The target was 5-formyltetrahydrofolate cyclo-ligase from Megasphaera.

Target sequence: MLSKKELRKAMNDRLHQLTEGEKAAASAAVCAHLAALPQYQQARSIMAFLHMPDEVSLDGLIQQALADGKEVYVPVCVDKQRIEGRRLYTLEQAVCGAYGIRTAPPDNPRIEADELDVIFVPGLAFDAKGHRLGHGAAYYDRFLAGKGRAAAIAAAWDVQLVPDVPVEAHDIVMTDIVTDKQHLVIHP

Starting minibinder: MEKEVILTIAQEPLHVKIEELGLFISPTSAGHLYVAVDYDDEYSDLNFVPAAPGEPLTEKDEDFEVTATLKDKKLTLNIKKLEKQ

The predicted pose of the binder on its target:
């Protein structure tokens, strides 16, 4: 079994090999699957990440959520230990933040994890037990620790499913994993 | 080992190799900078929060210490391999 560092290296290499066409097709399928979930349809507030090139694009889902009248929040790094959710009213409202990352305007309203109905979660890899591998800073693990009853739904390409993700104390387990090919229910 | 590496940072991940030194550098959707260092069979995952332009930030683990400075899309990394205790 690979260590977390070995698995991150392997996944960074694997995701680098995907073509833009493969990424676009898979991201569209993920968005369609997410939009069909009862948890999404019933949600008034969602948190969705603004993808990097090696992540599922949720832009289609964000556009739909805004059109459906839902509140959409995006992650924002606030210090070495924490992210928060910050309101995004349109995709075009996103601004260039640190390191060239799309982010919400600094004065837009903020939200904590326990006020959200659904949190769409990124990661490098996931397994069928709901474990998540991130970049090692534990931002989502800390954020999700406060989620209360919110659904924590991994949004990933199917190639990010691996046999085993190494676990450590305090790692948070997803409630669901949705890929371009399947929907895994972990904790209903 | 001690190296200075200067890169133009963009939204896309960067894969850099200089002799035996391998680097993977990517902004993340959470809003920080991820830097992986691969050297001499050691692999480090280091994460940098946003800083003021030109302000150096230092992160380290048991194998490496990295100082990152970003200004006008120019990312300067100073990478130092640490001696084992």
């Amino acid at each position: 079994m690979l260590s977390k560092k070995e698995l991150r290296k392997a996944m960074n290499d694997r995701l680098h090999q995907l073509t833009e066409g493969e990424k676009a097709a898979a991201s569209a399928a993920v968005c369609a699957h997410l939009a069909a979930l009862p948890q999404y349809q019933q949600a008034r507030s969602i948190m969705a990440f603004l993808h990097m090139p090696d992540e599922v694009s949720l832009d289609g889902l964000i556009q739909q959520a805004l059109a459906d009248g839902k509140e959409v929040y995006v992650p924002v790094c606030v210090d070495k230990q924490r992210i928060e959710g910050r309101r995004l009213y349109t995709l075009e409202q996103a601004v260039c933040g640190a390191y060239g990352i799309r982010t919400a305007p600094p004065d837009n309203p903020r939200i904590e994890a326990d006020e959200l109905d659904v949190i769409f979660v990124p990661g490098l890899a996931f397994d069928a037990k709901g474990h998540r591998l991130g970049h090692g800073a534990a931002y989502y693990d800390r954020f999700l620790a406060g989620k209360g009853r919110a659904a924590a739904i991994a949004a990933a390409w199917d190639v990010q499913l691996v046999p085993d993700v190494p676990v450590e104390a305090h790692d948070i387990v997803m409630t669901d994993i949705v890929t371009d090919k399947q929907h895994l229910v972990i904790h209903p | 080992m001690e190296k200075e590496v200067i890169l133009t940072i963009a939204q896309e991940p960067l894969h850099v190799k200089i002799e035996e030194l391998g680097l993977f550098i990517s902004p993340t959707s959470a809003g920080h900078l991820y830097v992986a260092v691969d050297y001499d069979d050691e692999y480090s995952d280091l994460n940098f929060v946003p800083a003021a332009p030109g302000e150096p930030l230092t992160e380290k683990d048991e194998d490496f210490e990295v100082t990152a400075t970003l200004k006008d899309k120019k990312l300067t990394l100073n990478i130092k391999k640490l001696e084992k205790q």

Every structure and every effect on binding described here was predicted by computation, not measured.

The first mutant put tryptophan in place of the binder's Leu70, and the modelled interface improved. From its strand, leucine had rested against the target's Tyr99, whereas the broader ring covered Ala98 and Gly100 too. That extra surface probably outweighed some packing lost at the binder's Pro27 and Asp45. Trp70 was carried forward.

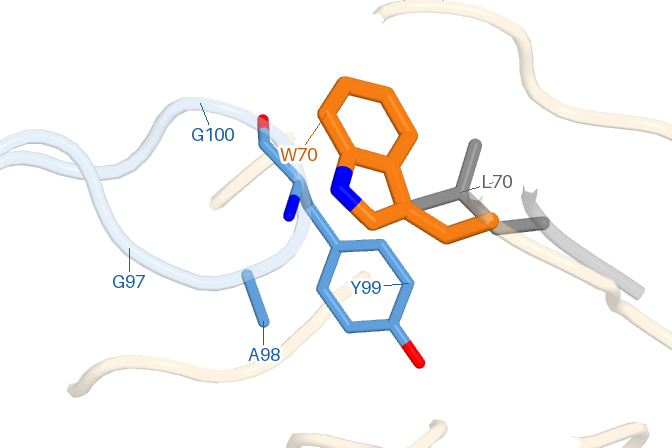
Tryptophan (orange) in place of Leu70 (gray), with the target's Gly97, Ala98, Tyr99 and Gly100 in blue. Only one of the repeated predictions is pictured each time, with dashes for its possible hydrogen bonds; the discussion ignores those that don't recur across predictions.

Arginine in place of the binder's Ser29 ranked far worse. This loop serine had sat against the target's Phe49 and hydrogen-bonded to Glu55. Arginine can pair with glutamate, but here the binder could no longer be placed reliably, suggesting too little room for a long side chain.

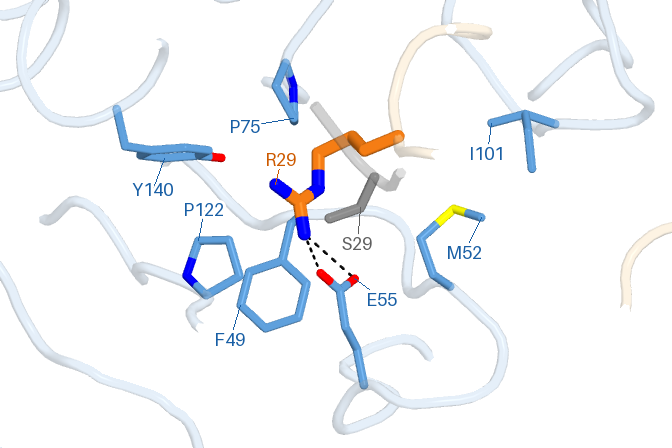
Arginine in place of Ser29, with target residues including Phe49, Met52 and Glu55.

With lysine in place of the binder's Ser29 and valine in place of His32, computed binding fell sharply. The histidine, on a strand, had leaned on the target's Tyr139. No trustworthy arrangement of the complex emerged, and although lysine may have crowded the site, the damage could not be assigned to either substitution.

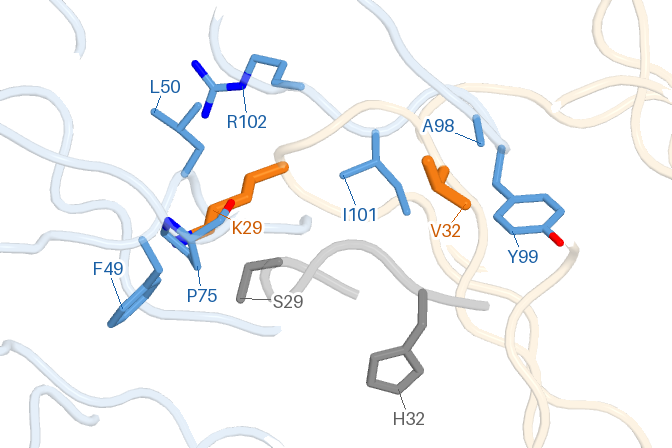
Lysine in place of Ser29 and valine in place of His32, laid onto the earlier design's pose near the target's Phe49, Tyr99 and Ile101.

Glutamine in place of the binder's Val16 came out ahead in the prediction. Neither residue made lasting contact with the target from this strand position, so the benefit was presumably indirect. Nearby, the binder's Leu14 gained packing against the target's Tyr99, and its His15 met the target's Pro53 and hydrogen-bonded to Asp54, while the binder's Gln11 and Glu12 gave up contacts. Gln16 joined Trp70 in the best design so far.

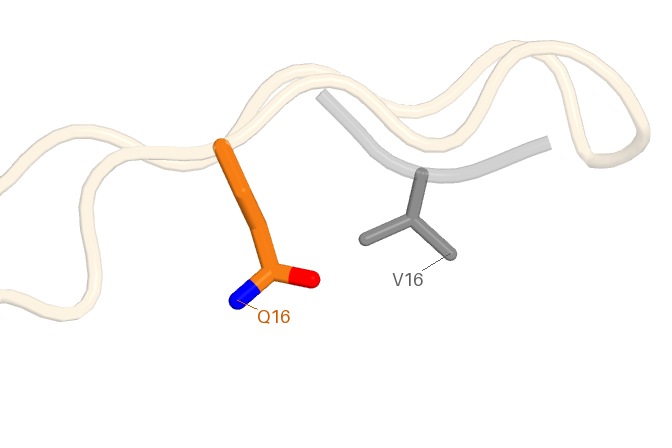
Glutamine in place of Val16, with the old binder laid onto the new pose.

A mutant with valine in place of the binder's Leu14 and aspartate in place of Glu59 scored below that design. Position 14 lost touch with the target's Tyr99, and position 59 lost its salt bridge to the target's Lys80. Both substitutions preserved chemical character but shortened the side chain, so reach may have mattered at either site.

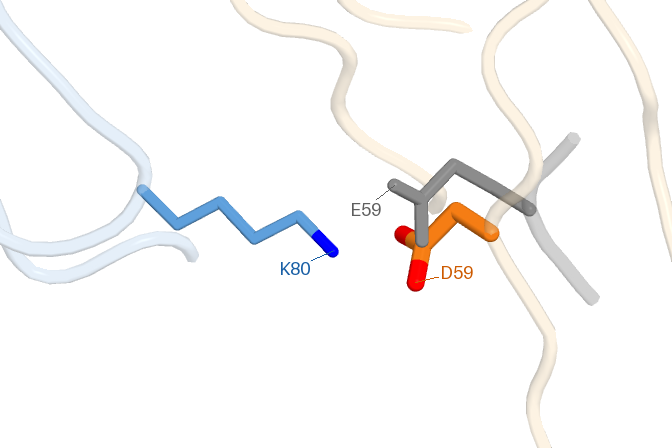
Aspartate in place of Glu59, beside the target's Lys80.

The modelled interface deteriorated with glutamine in place of the binder's Tyr43. The tyrosine had lain against the target's Lys5 and Lys9, while glutamine made hydrogen bonds with Lys5 instead. An aromatic ring probably suited the long hydrocarbon stems of these helix lysines better.

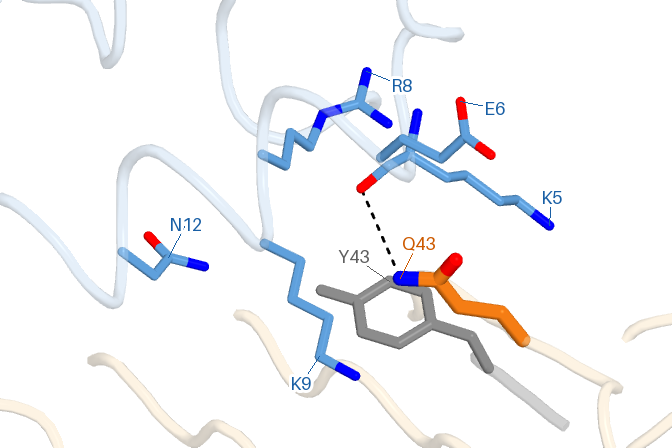
Glutamine in place of Tyr43, near the target's Lys5, Arg8, Lys9 and Asn12.

Isoleucine in place of the binder's Ala51 came out behind in the prediction. The loop alanine had only grazed the target's Ala98 and Tyr99, and isoleucine settled against Tyr99. However, the binder's Leu14 left that same tyrosine, and its His15 lost contacts with the target's Pro53 and Asp54. The local gain apparently cost more elsewhere.

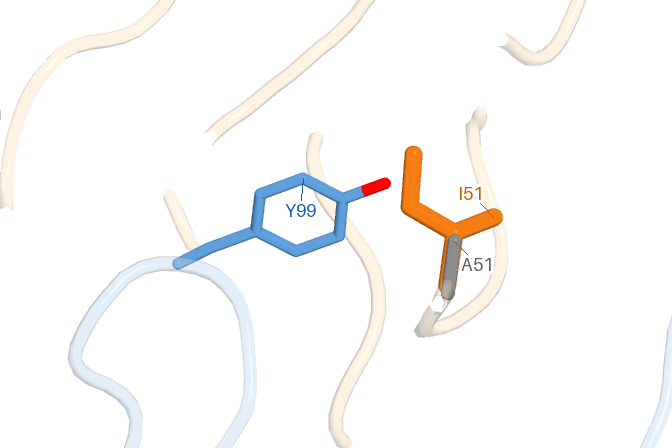
Isoleucine in place of Ala51, next to the target's Tyr99.

Tyrosine in place of the binder's Phe24 left computed binding essentially unchanged. The ring still lay against the target's Asn12 and added a hydrogen bond to Asp54. Such bonds often do little more than replace bonds to water, which may explain the tie. Phe24 stayed.

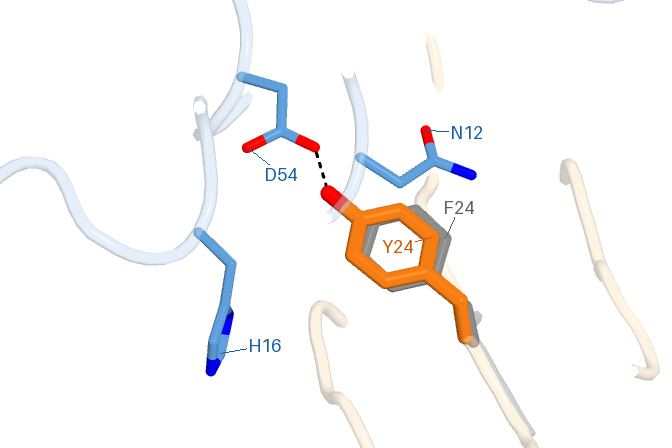
Tyrosine in place of Phe24, with the target's Asn12, His16 and Asp54.

Lysine in place of the binder's Ser29, paired with leucine in place of Phe48, scored far below the best design so far. Serine had hydrogen-bonded to the target's Glu55 through both side chain and backbone, whereas phenylalanine had merely brushed the target's Tyr99. The mutant had no dependable binding geometry. Lysine was never tested alone, but the recurring pattern cast suspicion on long, positive residues at position 29.

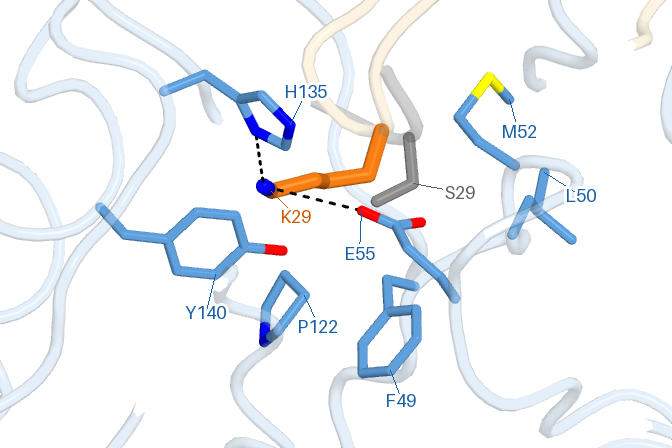
Lysine in place of Ser29, with target residues including Phe49, Glu55 and His135.

Computed binding went up with asparagine in place of the binder's His15 and glutamate in place of Asp45. Asparagine stayed against the target's Pro53 but let go of Asp54. Glutamate, a carbon longer than aspartate, kept the salt bridge to the target's Arg8 and also packed against it. Elsewhere, the binder's Pro27 regained contact with the target's Tyr99. Neither substitution could be credited alone, and both were carried forward.

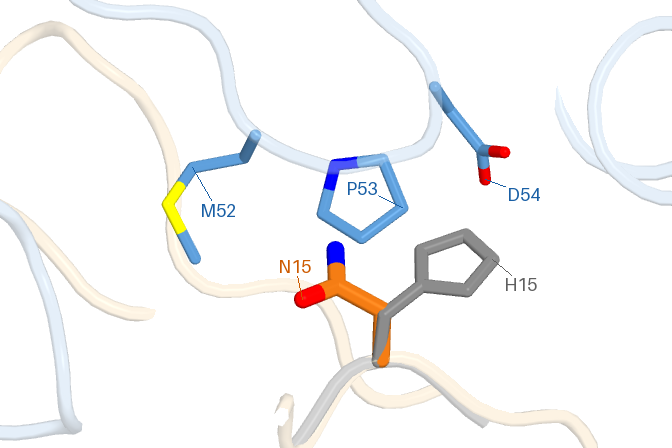
Asparagine in place of His15, near the target's Met52, Pro53 and Asp54.

Phenylalanine in place of the binder's His32 ranked about level and was not kept. Both rings contacted the target's His135 and Tyr139. Phenylalanine also reached the target's Ala137, but the binder's Asn47 lost that contact, perhaps making it an even trade.

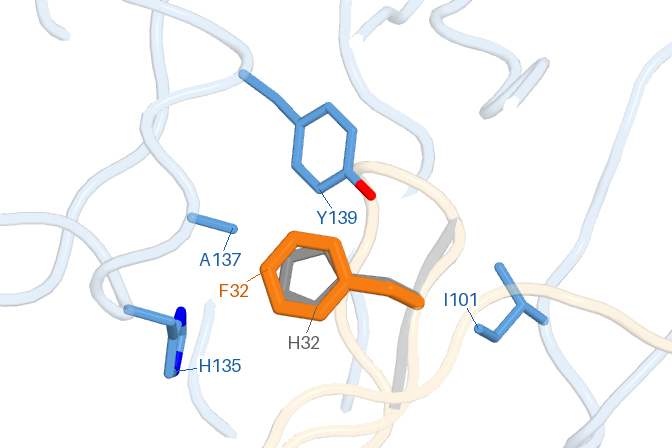
Phenylalanine in place of His32, with the target's Ile101, His135, Ala137 and Tyr139.

The prediction hardly moved with tyrosine in place of the binder's Asn15. The larger side chain extended beyond the target's Pro53 to Asp54 and His16, hydrogen-bonding to the latter's backbone. Packing lost at the binder's Pro13 and Pro27 may have offset this, and Asn15 remained.

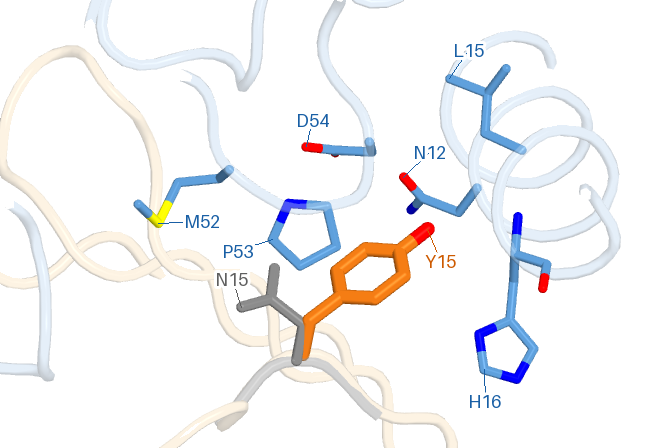
Tyrosine in place of Asn15, near the target's His16, Pro53 and Asp54.

Tryptophan in place of the binder's Phe24 scored on a par with the best design so far and was set aside. It touched the same target residues, Asn12 and His16, so the bigger ring seemed to find nothing more to hold.

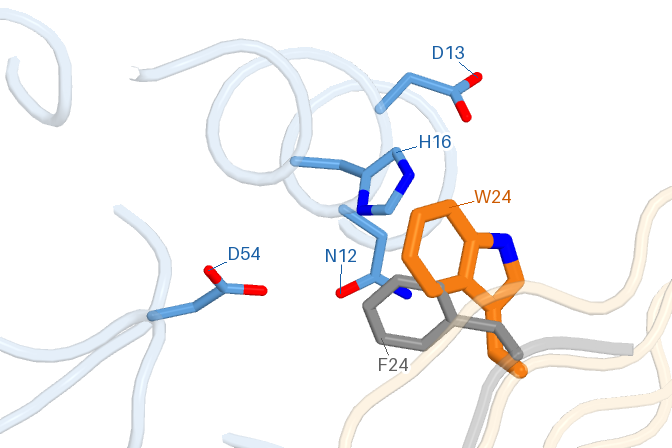
Tryptophan in place of Phe24, with the target's Asn12, Asp13, His16 and Asp54.

Asparagine in place of the binder's Tyr34, together with tryptophan in place of Glu59, ranked worse. Asparagine stayed against the target's His135 and bonded to its backbone, but lost tyrosine's hydrogen bond to the target's Asn12. Uncharged tryptophan gave up the salt bridge to the target's Lys80 and found no stable partner. Either loss could have been responsible.

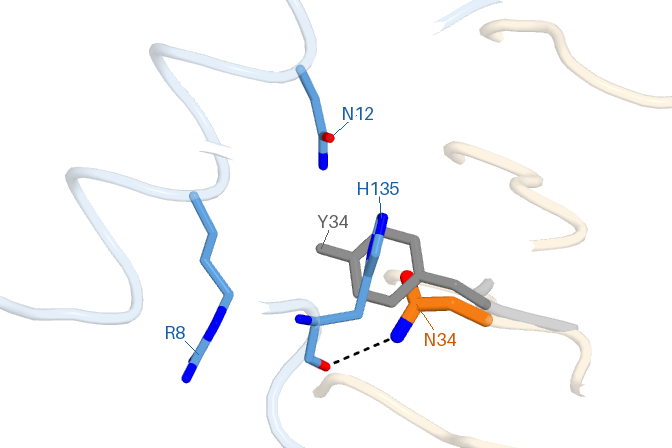
Asparagine in place of Tyr34, near the target's Arg8, Asn12 and His135.

With valine in place of the binder's Leu75, computed binding went down. Leucine had reached from its strand to the target's Tyr99, and the shorter valine did not, which probably left that ring less well covered.

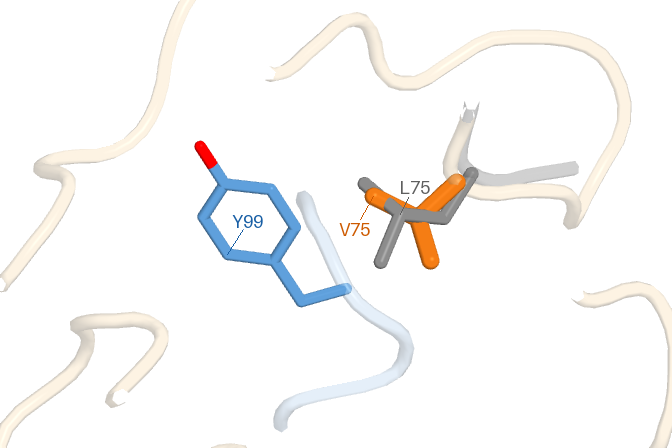
Valine in place of Leu75, beside the target's Tyr99.

A mutant carrying aspartate in place of the binder's Phe24 and phenylalanine in place of Tyr34 came out behind in the prediction. Aspartate exchanged ring packing against the target's Asn12 and His16 for a hydrogen bond to Asn12. Phenylalanine touched the target's Arg8, His135 and Gly136 but had no hydroxyl to bond with Asn12. The salt bridge from the binder's Lys17 to the target's Asp13 also disappeared, leaving several possible causes.

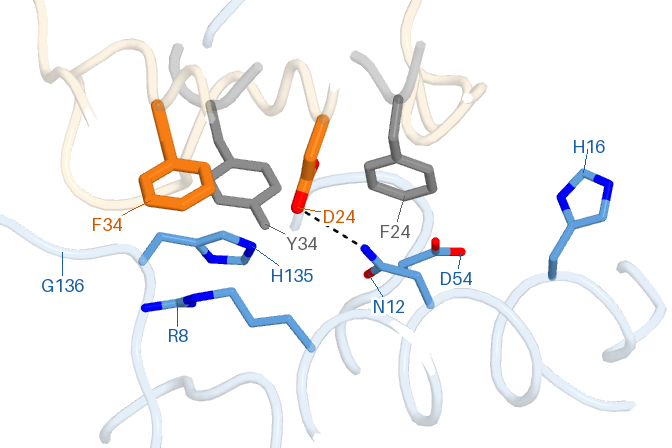
Aspartate in place of Phe24 and phenylalanine in place of Tyr34, near the target's Arg8, Asn12, His16 and His135.

Valine in place of the binder's Pro27 made the modelled interface deteriorate severely. Both residues touched the target's Met52, Tyr99 and Ile101, so those contacts did not explain the drop. The binder's Ser29 did lose its backbone hydrogen bond to the target's Glu55, hinting that proline's rigid ring helped position the adjoining loop.

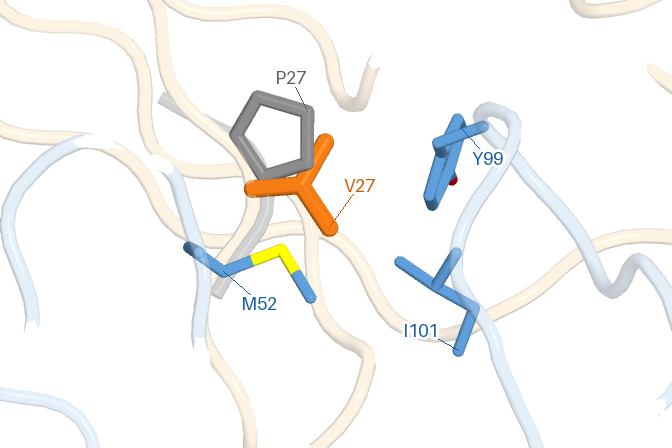
Valine in place of Pro27, with the target's Met52, Tyr99 and Ile101.

The best design overall combined Asn15, Gln16, Glu45 and Trp70. It ranked far better than the starting binder, and its interface was predicted with confidence.

Final sequence: MEKEVILTIAQEPLNQKIEELGLFISPTSAGHLYVAVDYDDEYSELNFVPAAPGEPLTEKDEDFEVTATWKDKKLTLNIKKLEKQ

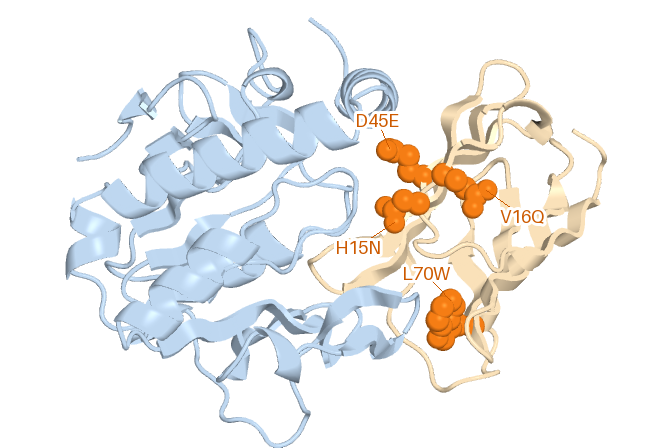
The whole final complex, with the target in pale blue, the binder in pale orange and the side chains that differ from the start as orange spheres.

Against this target, the predictions most strongly favored keeping the binder's Pro27 and Ser29: a rigid residue against the target's Met52, Tyr99 and Ile101, and a small hydrogen-bonding one at its Phe49 and Glu55. They also favored surrounding the target's Tyr99 with hydrophobic side chains long enough to reach it, namely the binder's Trp70, Leu75 and probably Leu14.

Aromatic rings suited binder positions 24, 32 and 43, and the choice among those tried mattered little at 24 and 32. The preferred design had glutamates at 45 and 59, facing the target's Arg8 and Lys80, though neither position was tested alone. Binder position 15 accepted asparagine or tyrosine, and glutamine was favored at 16 without any steady contact of its own.

The predictions argued against long, positive side chains at binder position 29, against shortening residues that reached the target, and against trading ring packing for a hydrogen bond. Added bulk, as at position 51, was also disfavored when existing contacts were lost with it.